# Side-chain preferences of a minibinder against an actinomycete SDR

The target was a short-chain dehydrogenase/reductase (SDR) from Actinomycetes, possibly a single domain of the full protein. Its site combined a largely hydrophobic helical surface, the edge of a β-strand and a polar, charged patch that included residues near the N-terminus.

Target sequence: MAPPARHAGTAMVYFASMSPLLARVDPDPAVAAILDDPLDPDFLDKIHDALGPSIENTAMAYPWAKHGVHRFARKEAVRLGPVGARACSLSPGIIDTPQGRQEASTHASIQRLIDATPLGRTGSSEDVASVVAFMLSDEAGFLNGIDILVDGGVFAAVRGD

Starting sequence of the 63-residue minibinder: MKLTAFEQLRLIGRYRKEIDEDDDVRYPRDRLEVPEDALIARREGKRVYVYTDDGVYVVDLDR

Computed backbone of the complex, before any changes:
């Protein structure tokens, strides 16, 4: 079924995270199918059954859910392309927000990521907003179905070592 | 108000359905801001919509 024509000329950015990349999230096909159907009335039960009933009480719920966002954006790009719409995801690294500071204070691994960031700082909300504005602009007219990592270089630094 | 990570993914799906159906309620803003609970940013013409845990904001780029 073709997507509604009202999408013509639109662009979307889905907000993900670098955490699925760091955690190396790689679902098998059955788990991927569950992640890809978040409107299933049984979605939460199914994902908890597939990943373990305590997943929400671990650090792994977030990377798995954000991997779902990566997948969602790619599927949206394919679905919307025929009517002239674009969809990408954006994966922020460590951003200086109240929640980000709280997480850094309670998780030494986050502080280590901040320390390893080649640009020598955390990002700001403005850093993210500027990239979103470009991704949504006509100047990005062929940018589609990809995740844009906005992390100050930290993923490259920790995985290049 | 604080959704779990999988509840946020479910909300993205619900927002996609509402966007397809052109069925949403919006709160105007003066400039594009990306709050930490942002889930989707969508541009249609000169308007940008930001979908969050708590609702949808709209910015008119012509202003």
């Amino acid at each position: 079924m073709a997507p509604p024509a009202r999408h013509a000329g639109t662009a979307m950015v889905y907000f993900a995270s670098m955490s699925p990349l760091l955690a190396r999230v790689d679902p098998d096909p059955a788990v991927a199918a569950i992640l890809d159907d978040p409107l299933d009335p049984d979605f939460l039960d199914k994902i908890h059954d597939a990943l373990g009933p305590s997943i929400e009480n671990t650090a792994m719920a977030y990377p798995w859910a954000k991997h779902g966002v990566h997948r969602f954006a790619r599927k949206e790009a394919v679905r919307l392309g025929p009517v002239g719409a674009r969809a990408c995801s954006l994966s922020p690294g460590i951003i200086d927000t109240p929640q980000g500071r709280q997480e850094a204070s309670t998780h030494a691994s986050i502080q280590r990521l901040i320390d390893a960031t080649p640009l020598g700082r955390t990002g700001s909300s403005e850093d993210v907003a500027s990239v979103v504005a470009f991704m949504l602009s006509d100047e990005a007219g062929f940018l589609n179905g990809i995740d844009i990592l906005v992390d100050g270089g930290v993923f490259a630094a920790v995985r290049g070592d | 108000m604080k959704l779990t990570a999988f509840e946020q993914l479910r909300l993205i799906g619900r927002y996609r359905k509402e966007i397809d159906e052109d069925d949403d309620v919006r709160y105007p803003r003066d400039r594009l801001e990306v709050p930490e609970d942002a889930l989707i940013a969508r541009r249609e013409g000169k308007r940008v919509y930001v979908y969050t845990d708590d609702g949808v904001y709209v910015v008119d780029l012509d202003r």

The binder's first helix laid Phe6, Leu9 and Ile12 against the target's helices, while its first strand paired through Leu39, Ala41 and Arg43 with the backbone of target Phe15, Val13 and Ala11. In each round, a script made one mutation in the incumbent, the best design up to that point. All structures and binding effects described here were computed, and would need to be confirmed by experiment.

## The paired strand and the ends of the helix

In round 1, Leu39 to Trp in the binder's first strand had a neutral influence on predicted binding. Both residues made the same backbone hydrogen bond with target Phe15, and the indole found no lasting partner. A bond between backbones requires no particular side chain, which may explain its survival.

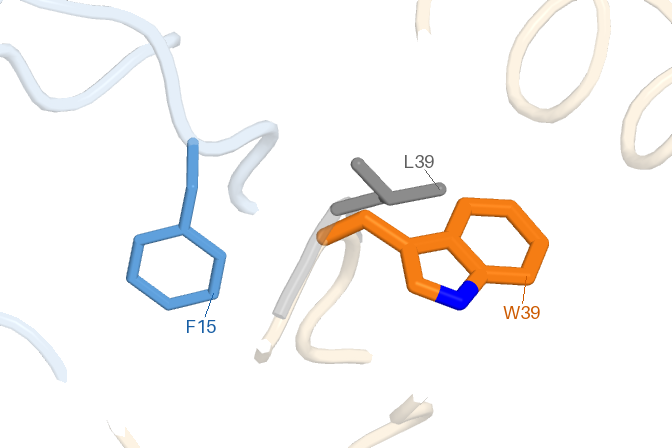
Binder Leu39 to Trp beside target Phe15, with the old side chain in gray, the new one in orange and target residues in blue. Throughout, dashed lines are the polar contacts of just the one model drawn; the text goes by what most predictions agree on, which may be fewer bonds.

The Thr4 to Ser variant of round 2 was predicted to bind about as well as the incumbent. In the loop before the binder's helix, threonine had rested against target Glu56, whereas serine, a methyl group smaller, made no persistent contact. That packing apparently contributed little.

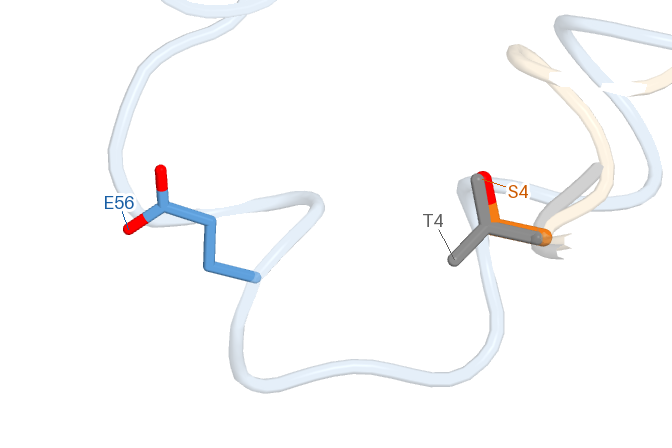
Binder Thr4 to Ser, with target Glu56.

Round 3 introduced Asp20 to Leu, and modelled affinity was maintained. From the far end of the binder's helix, aspartate had touched target Pro4, hydrogen-bonded to His7 and formed a salt bridge with Arg79. Leucine gave up all of this. Either those interactions were worth little overall, or new packing elsewhere, including binder Leu32 and Val34 against target Val132, offset them.

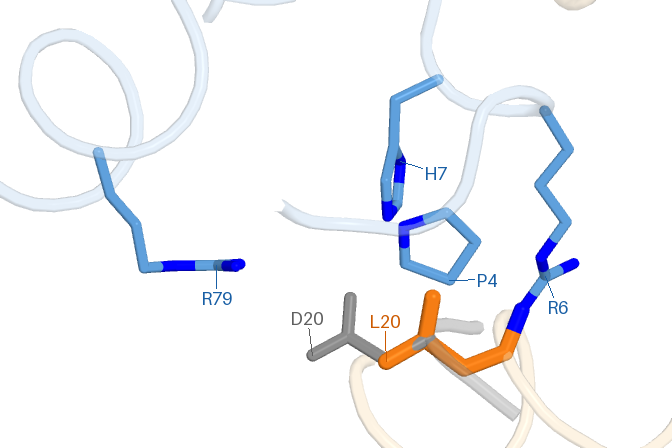
Binder Asp20 to Leu, with target Pro4, Arg6, His7 and Arg79.

In round 4, the Arg43 to Asn variant showed essentially no change in computed affinity. This binder strand position kept its backbone pairing with target Ala11 and its contact with Leu136. The amide added a hydrogen bond to the Ala11 backbone without evident benefit, and the starting design remained the incumbent.

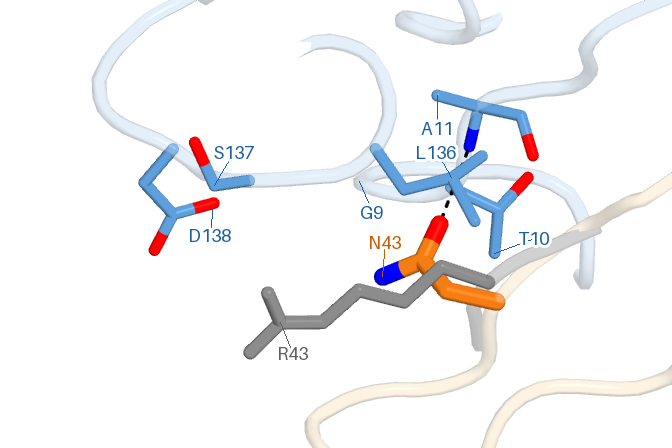
Binder Arg43 to Asn, with target residues including Thr10, Ala11 and Leu136.

Compared with the incumbent, Ala5 to Pro in round 5 was predicted to bind better. Alanine had contacted target Tyr62, and proline reached Ala61 as well. Proline is often well accommodated at the start of a helix, where this binder residue sat, so its ring may have both stiffened the backbone and improved the fit. The mutation was carried forward.

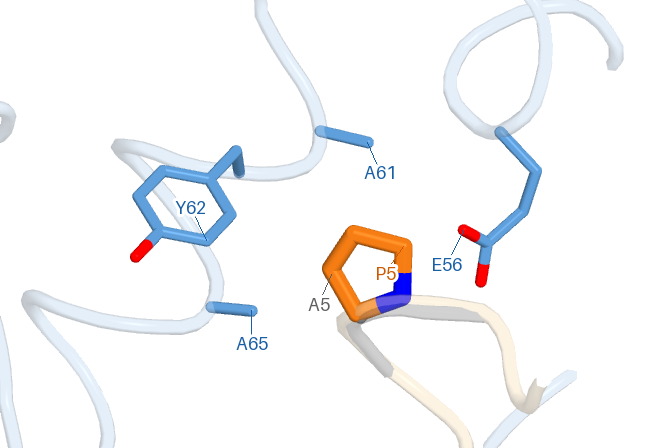
Binder Ala5 to Pro, with target Glu56, Ala61, Tyr62 and Ala65.

In round 6, Pro5 to Tyr at the same binder position was predicted to disfavor binding. Tyrosine retained the contacts with target Ala61 and Tyr62 and extended to Thr58. Wider contact was therefore not enough, suggesting that proline's compact shape or rigidity was what mattered. Pro5 stayed.

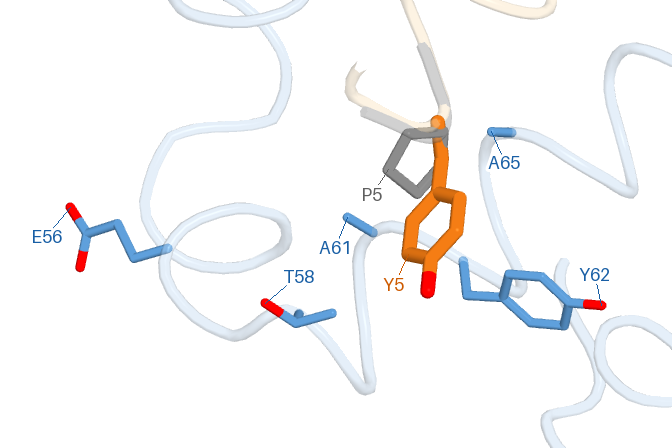
Binder Pro5 to Tyr, with target Glu56, Thr58, Ala61, Tyr62 and Ala65.

## The helix face and the neighboring strand and loop

The Phe6 to Met variant of round 7 bound about as well in the model. On the binder's helix, phenylalanine had occupied a pocket lined by target Phe43, Ile47, Trp64 and Ala65. Methionine kept these neighbors and gained Leu35, but lost Ile55, Glu56 and Ala61. A flexible hydrophobic chain seemed an adequate substitute for the ring, although Phe6 was retained.

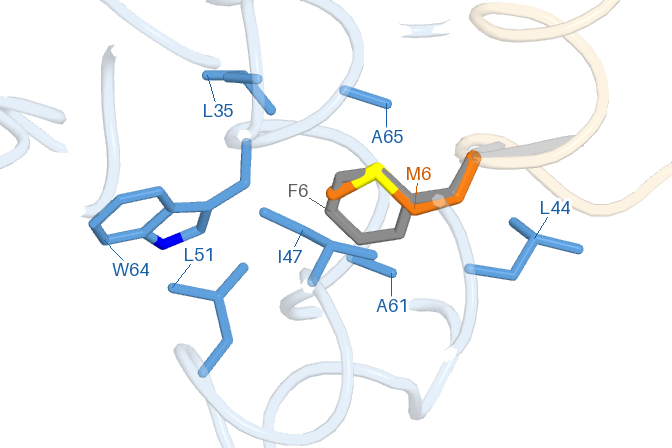
Binder Phe6 to Met, with target residues including Leu35, Ile47, Trp64 and Ala65.

Round 8 tested Ala41 to Phe in the binder's strand, and predicted affinity held steady. The backbone bond to target Val13 and the packing against Phe15 persisted, and the ring reached Val132. Meanwhile binder Ala38 lost contact with target Phe15, so the added bulk may simply have traded one contact for another.

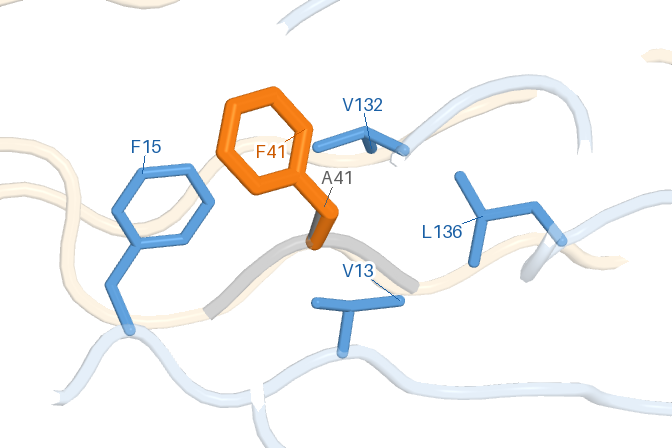
Binder Ala41 to Phe, with target Val13, Phe15, Val132 and Leu136.

In round 9, the Arg10 to Thr variant gave no appreciable change in computed affinity. The long arginine on the binder's helix had lain against target Phe43 and Leu44. Threonine instead hydrogen-bonded to the backbone of target Pro38, and binder Leu9 exchanged target Phe43 for Pro38. The gains and losses appeared to balance.

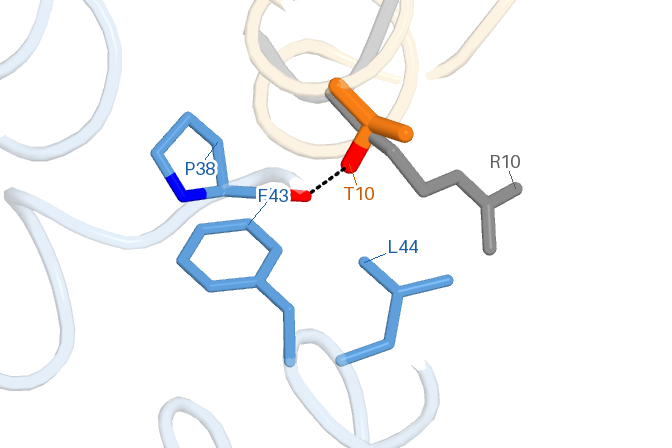
Binder Arg10 to Thr, with target Pro38, Phe43 and Leu44.

Relative to the incumbent, Asp37 to Asn in round 10 was expected to bind worse. The mutation removed a negative charge from a binder loop, but neither residue held a steady contact with the target. Binder Glu36 lost its hydrogen bond to the backbone of target Gln99, yet that had also happened harmlessly in round 7. The contacts left the decline unexplained.

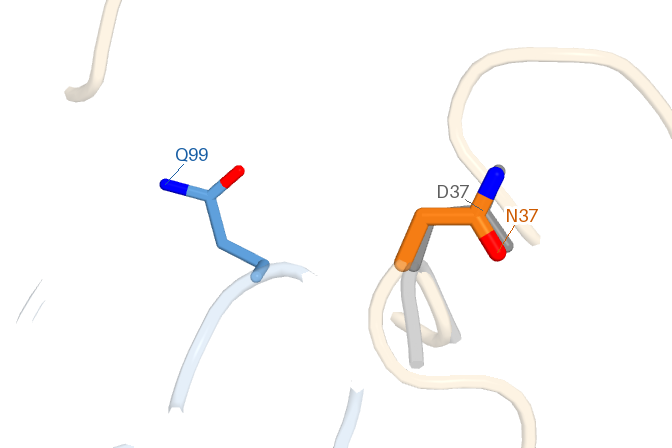
Binder Asp37 to Asn, with target Gln99.

In round 11, Leu9 to Tyr on the binder's helix face favored predicted binding. Leucine had nestled among target Leu35, Phe43, Gly68 and Val69. Tyrosine preserved that packing, added Pro38 and Phe72, and hydrogen-bonded to the backbone at Leu35 and Gly68. The pocket probably suited a ring that filled its hydrophobic space while delivering a hydroxyl to polar main-chain groups. This design, carrying Pro5 and Tyr9, became the incumbent.

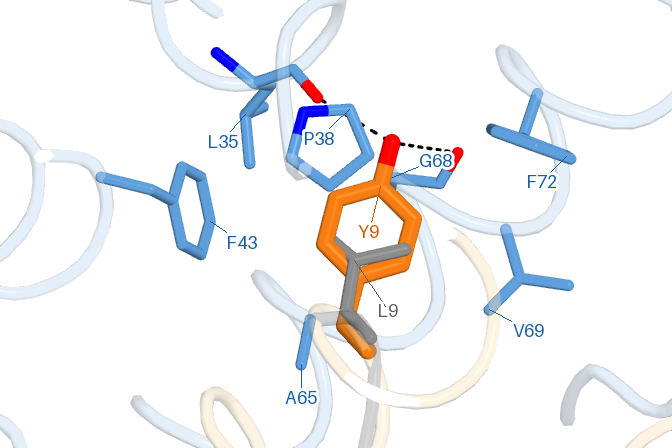
Binder Leu9 to Tyr, with target residues including Leu35, Pro38, Phe43, Gly68 and Phe72.

## The charged patch around target Arg6

The Asp20 to Glu variant of round 12 was predicted to bind worse. Glutamate, a methylene longer, kept this binder position's interactions with target Pro4, His7 and Arg79, while binder Asp22 stopped packing against target Arg6. Leucine at position 20 had caused that same loss without penalty. The longer charged chain may have held its partners less comfortably, but the contacts alone did not show why it fared worse.

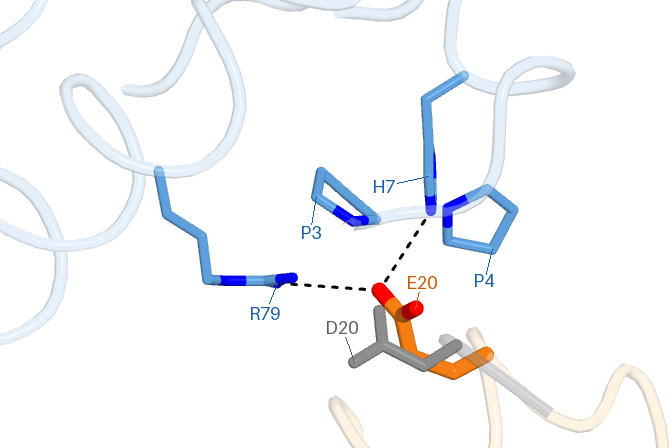
Binder Asp20 to Glu, with target Pro3, Pro4, His7 and Arg79.

Round 13 brought Asp22 to Gln, and modelled affinity worsened. In the loop after the binder's helix, aspartate had formed a salt bridge with target Arg6. Neutral glutamine still touched the arginine but could not pair with its charge. Since no other contact changed, the missing salt bridge was the likely cause.

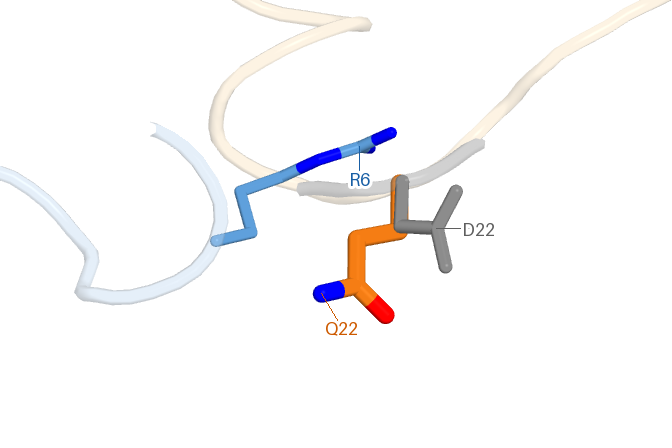
Binder Asp22 to Gln, with target Arg6.

In round 14, the Arg42 to Tyr variant showed a large loss in predicted affinity. Arginine on the binder's strand had lain against target Met12, close to the like charge of Arg6. Tyrosine kept Met12 and both touched and hydrogen-bonded to Arg6, a seemingly attractive exchange. However, binder Asp20 lost target Pro4 and His7, and binder Arg26 no longer lay near Arg6. The ring may have displaced the target's N-terminal segment, although similar Asp20 losses had been tolerated earlier and did not explain the size of the drop.

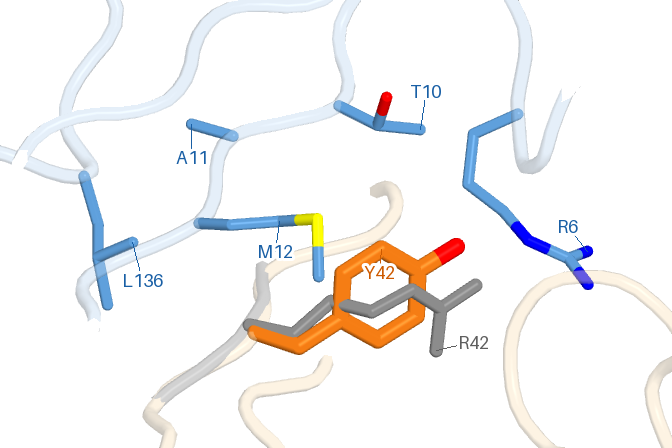
Binder Arg42 to Tyr, with target Arg6, Thr10, Ala11, Met12 and Leu136.

Against the incumbent, Asp23 to Glu in round 15 was computed to bind worse. Neither version of this binder loop residue engaged the target consistently. Only the apparently dispensable bond from binder Glu36 to the target Gln99 backbone disappeared, so the interface offered no clear explanation.

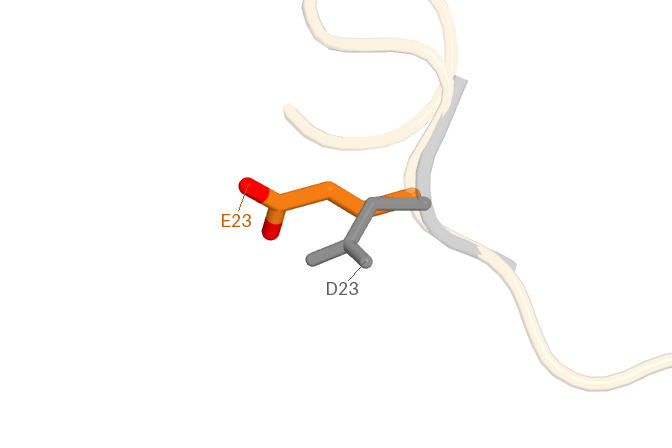
Binder Asp23 to Glu, with no target residue near enough to be drawn.

## The strand and loop around target Phe15

In round 16, Leu39 to Phe within the binder's strand disfavored binding in the model. The backbone bond to target Phe15 survived, and binder Leu32 and Val34 gained packing against target Val132. Farther away, binder Tyr9 lost target Phe72, and binder Asp20 lost target Pro4 and Arg79. Because the larger tryptophan had been tolerated in the starting design, a shift in how the binder sat seemed a likelier cause than bulk alone.

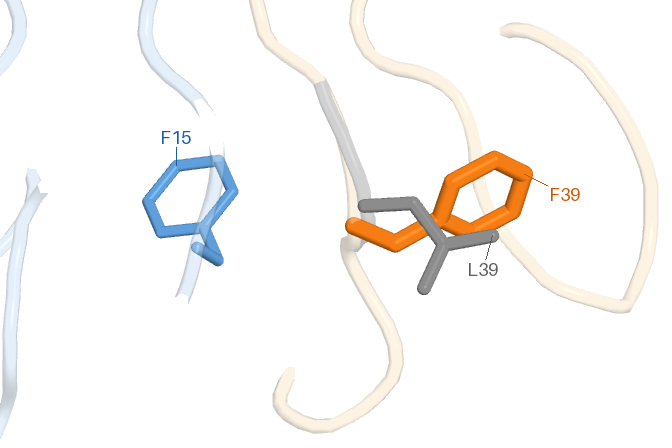
Binder Leu39 to Phe, with target Phe15.

The Val34 to Trp variant of round 17 was predicted to bind about as well as the incumbent. From the binder loop preceding the strand, tryptophan kept valine's contacts with target Phe15 and Ala129 and added Val132, while binder Glu36 lost its hydrogen bond to target Thr97. This hydrophobic surface appeared to accept a large ring without rewarding it.

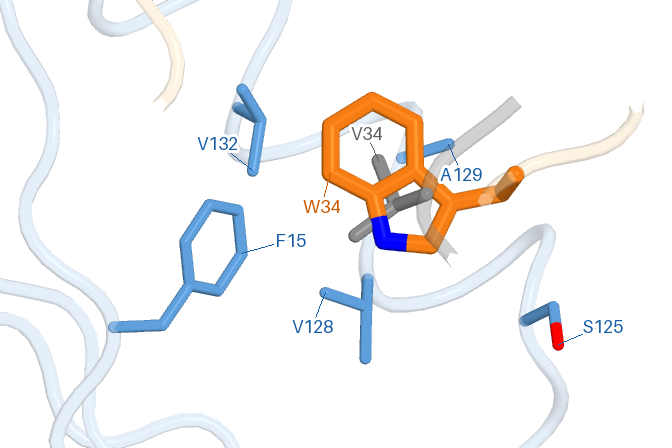
Binder Val34 to Trp, with target Phe15, Ser125, Val128, Ala129 and Val132.

Round 18 examined Ala41 to Trp, and computed affinity was maintained. Like phenylalanine at this binder position, tryptophan preserved the interactions with target Val13 and Phe15 and reached Val132. Binder Val34 and Ala38 both lost target Phe15, and binder Ile12 lost target Val69, again suggesting that bulk merely redistributed the packing.

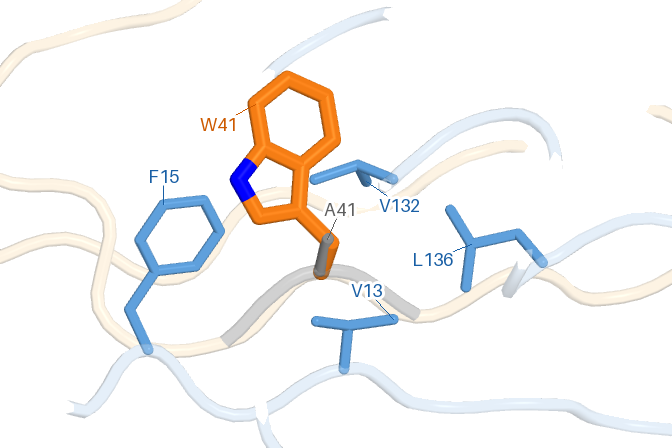
Binder Ala41 to Trp, with target Val13, Phe15, Val132 and Leu136.

In round 19, the Glu36 to Asp variant left predicted affinity essentially unchanged. Glutamate in the binder's loop had touched and hydrogen-bonded to target Thr97 and Gln99, whereas the shorter aspartate only rested against Thr97. Those bonds probably added little, as is common where water competes for polar groups, and the incumbent was kept.

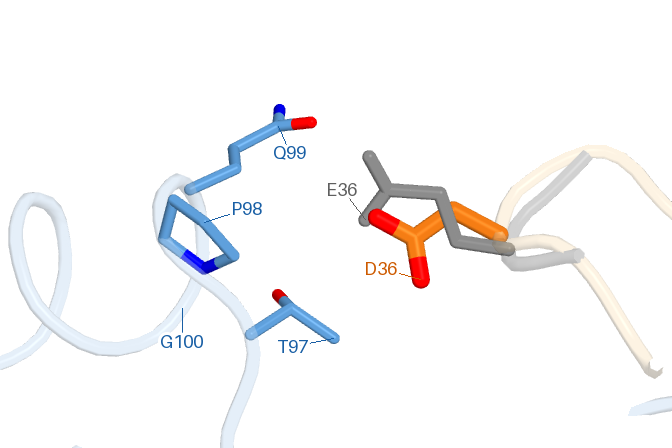
Binder Glu36 to Asp, with target Thr97, Pro98, Gln99 and Gly100.

## The interface as a whole

The best design overall came from round 11 and combined Ala5 to Pro with Leu9 to Tyr. It was predicted to bind better than the starting design, and its interface was modelled with confidence.

Final sequence: MKLTPFEQYRLIGRYRKEIDEDDDVRYPRDRLEVPEDALIARREGKRVYVYTDDGVYVVDLDR

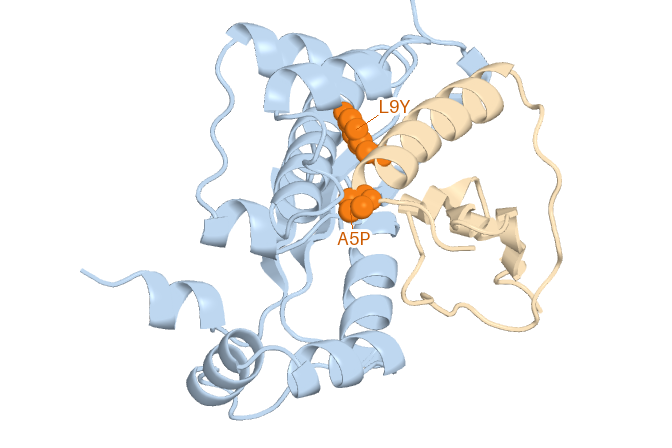
The whole final complex, with the target in pale blue, the binder in pale orange and the side chains that differ from the start as orange spheres.

The predictions favored a binder helix that began with a compact, rigid Pro5 against target Ala61 and Tyr62, placed a sizeable hydrophobic residue, Phe or Met, at position 6, and used Tyr9 to combine aromatic packing with hydrogen bonds to the target backbone. Binder Ile12 and the salt bridge from Arg16 to target Glu76 continued this face, although neither was varied. The strand attached through the backbone at binder positions 39, 41 and 43. Larger side chains at 34 and 41 brought no predicted advantage.

Around target Arg6, the predictions favored a negative charge at binder position 22 and retention of Arg42. They argued most strongly against Tyr at binder position 42, and also against Tyr at 5, Phe at 39, Gln at 22, Asn at 37 and lengthening Asp20 or Asp23 to Glu. Extra contact alone was a poor guide: the predicted gains came from side chains that appeared to match the shape and backbone chemistry of the target's helical surface.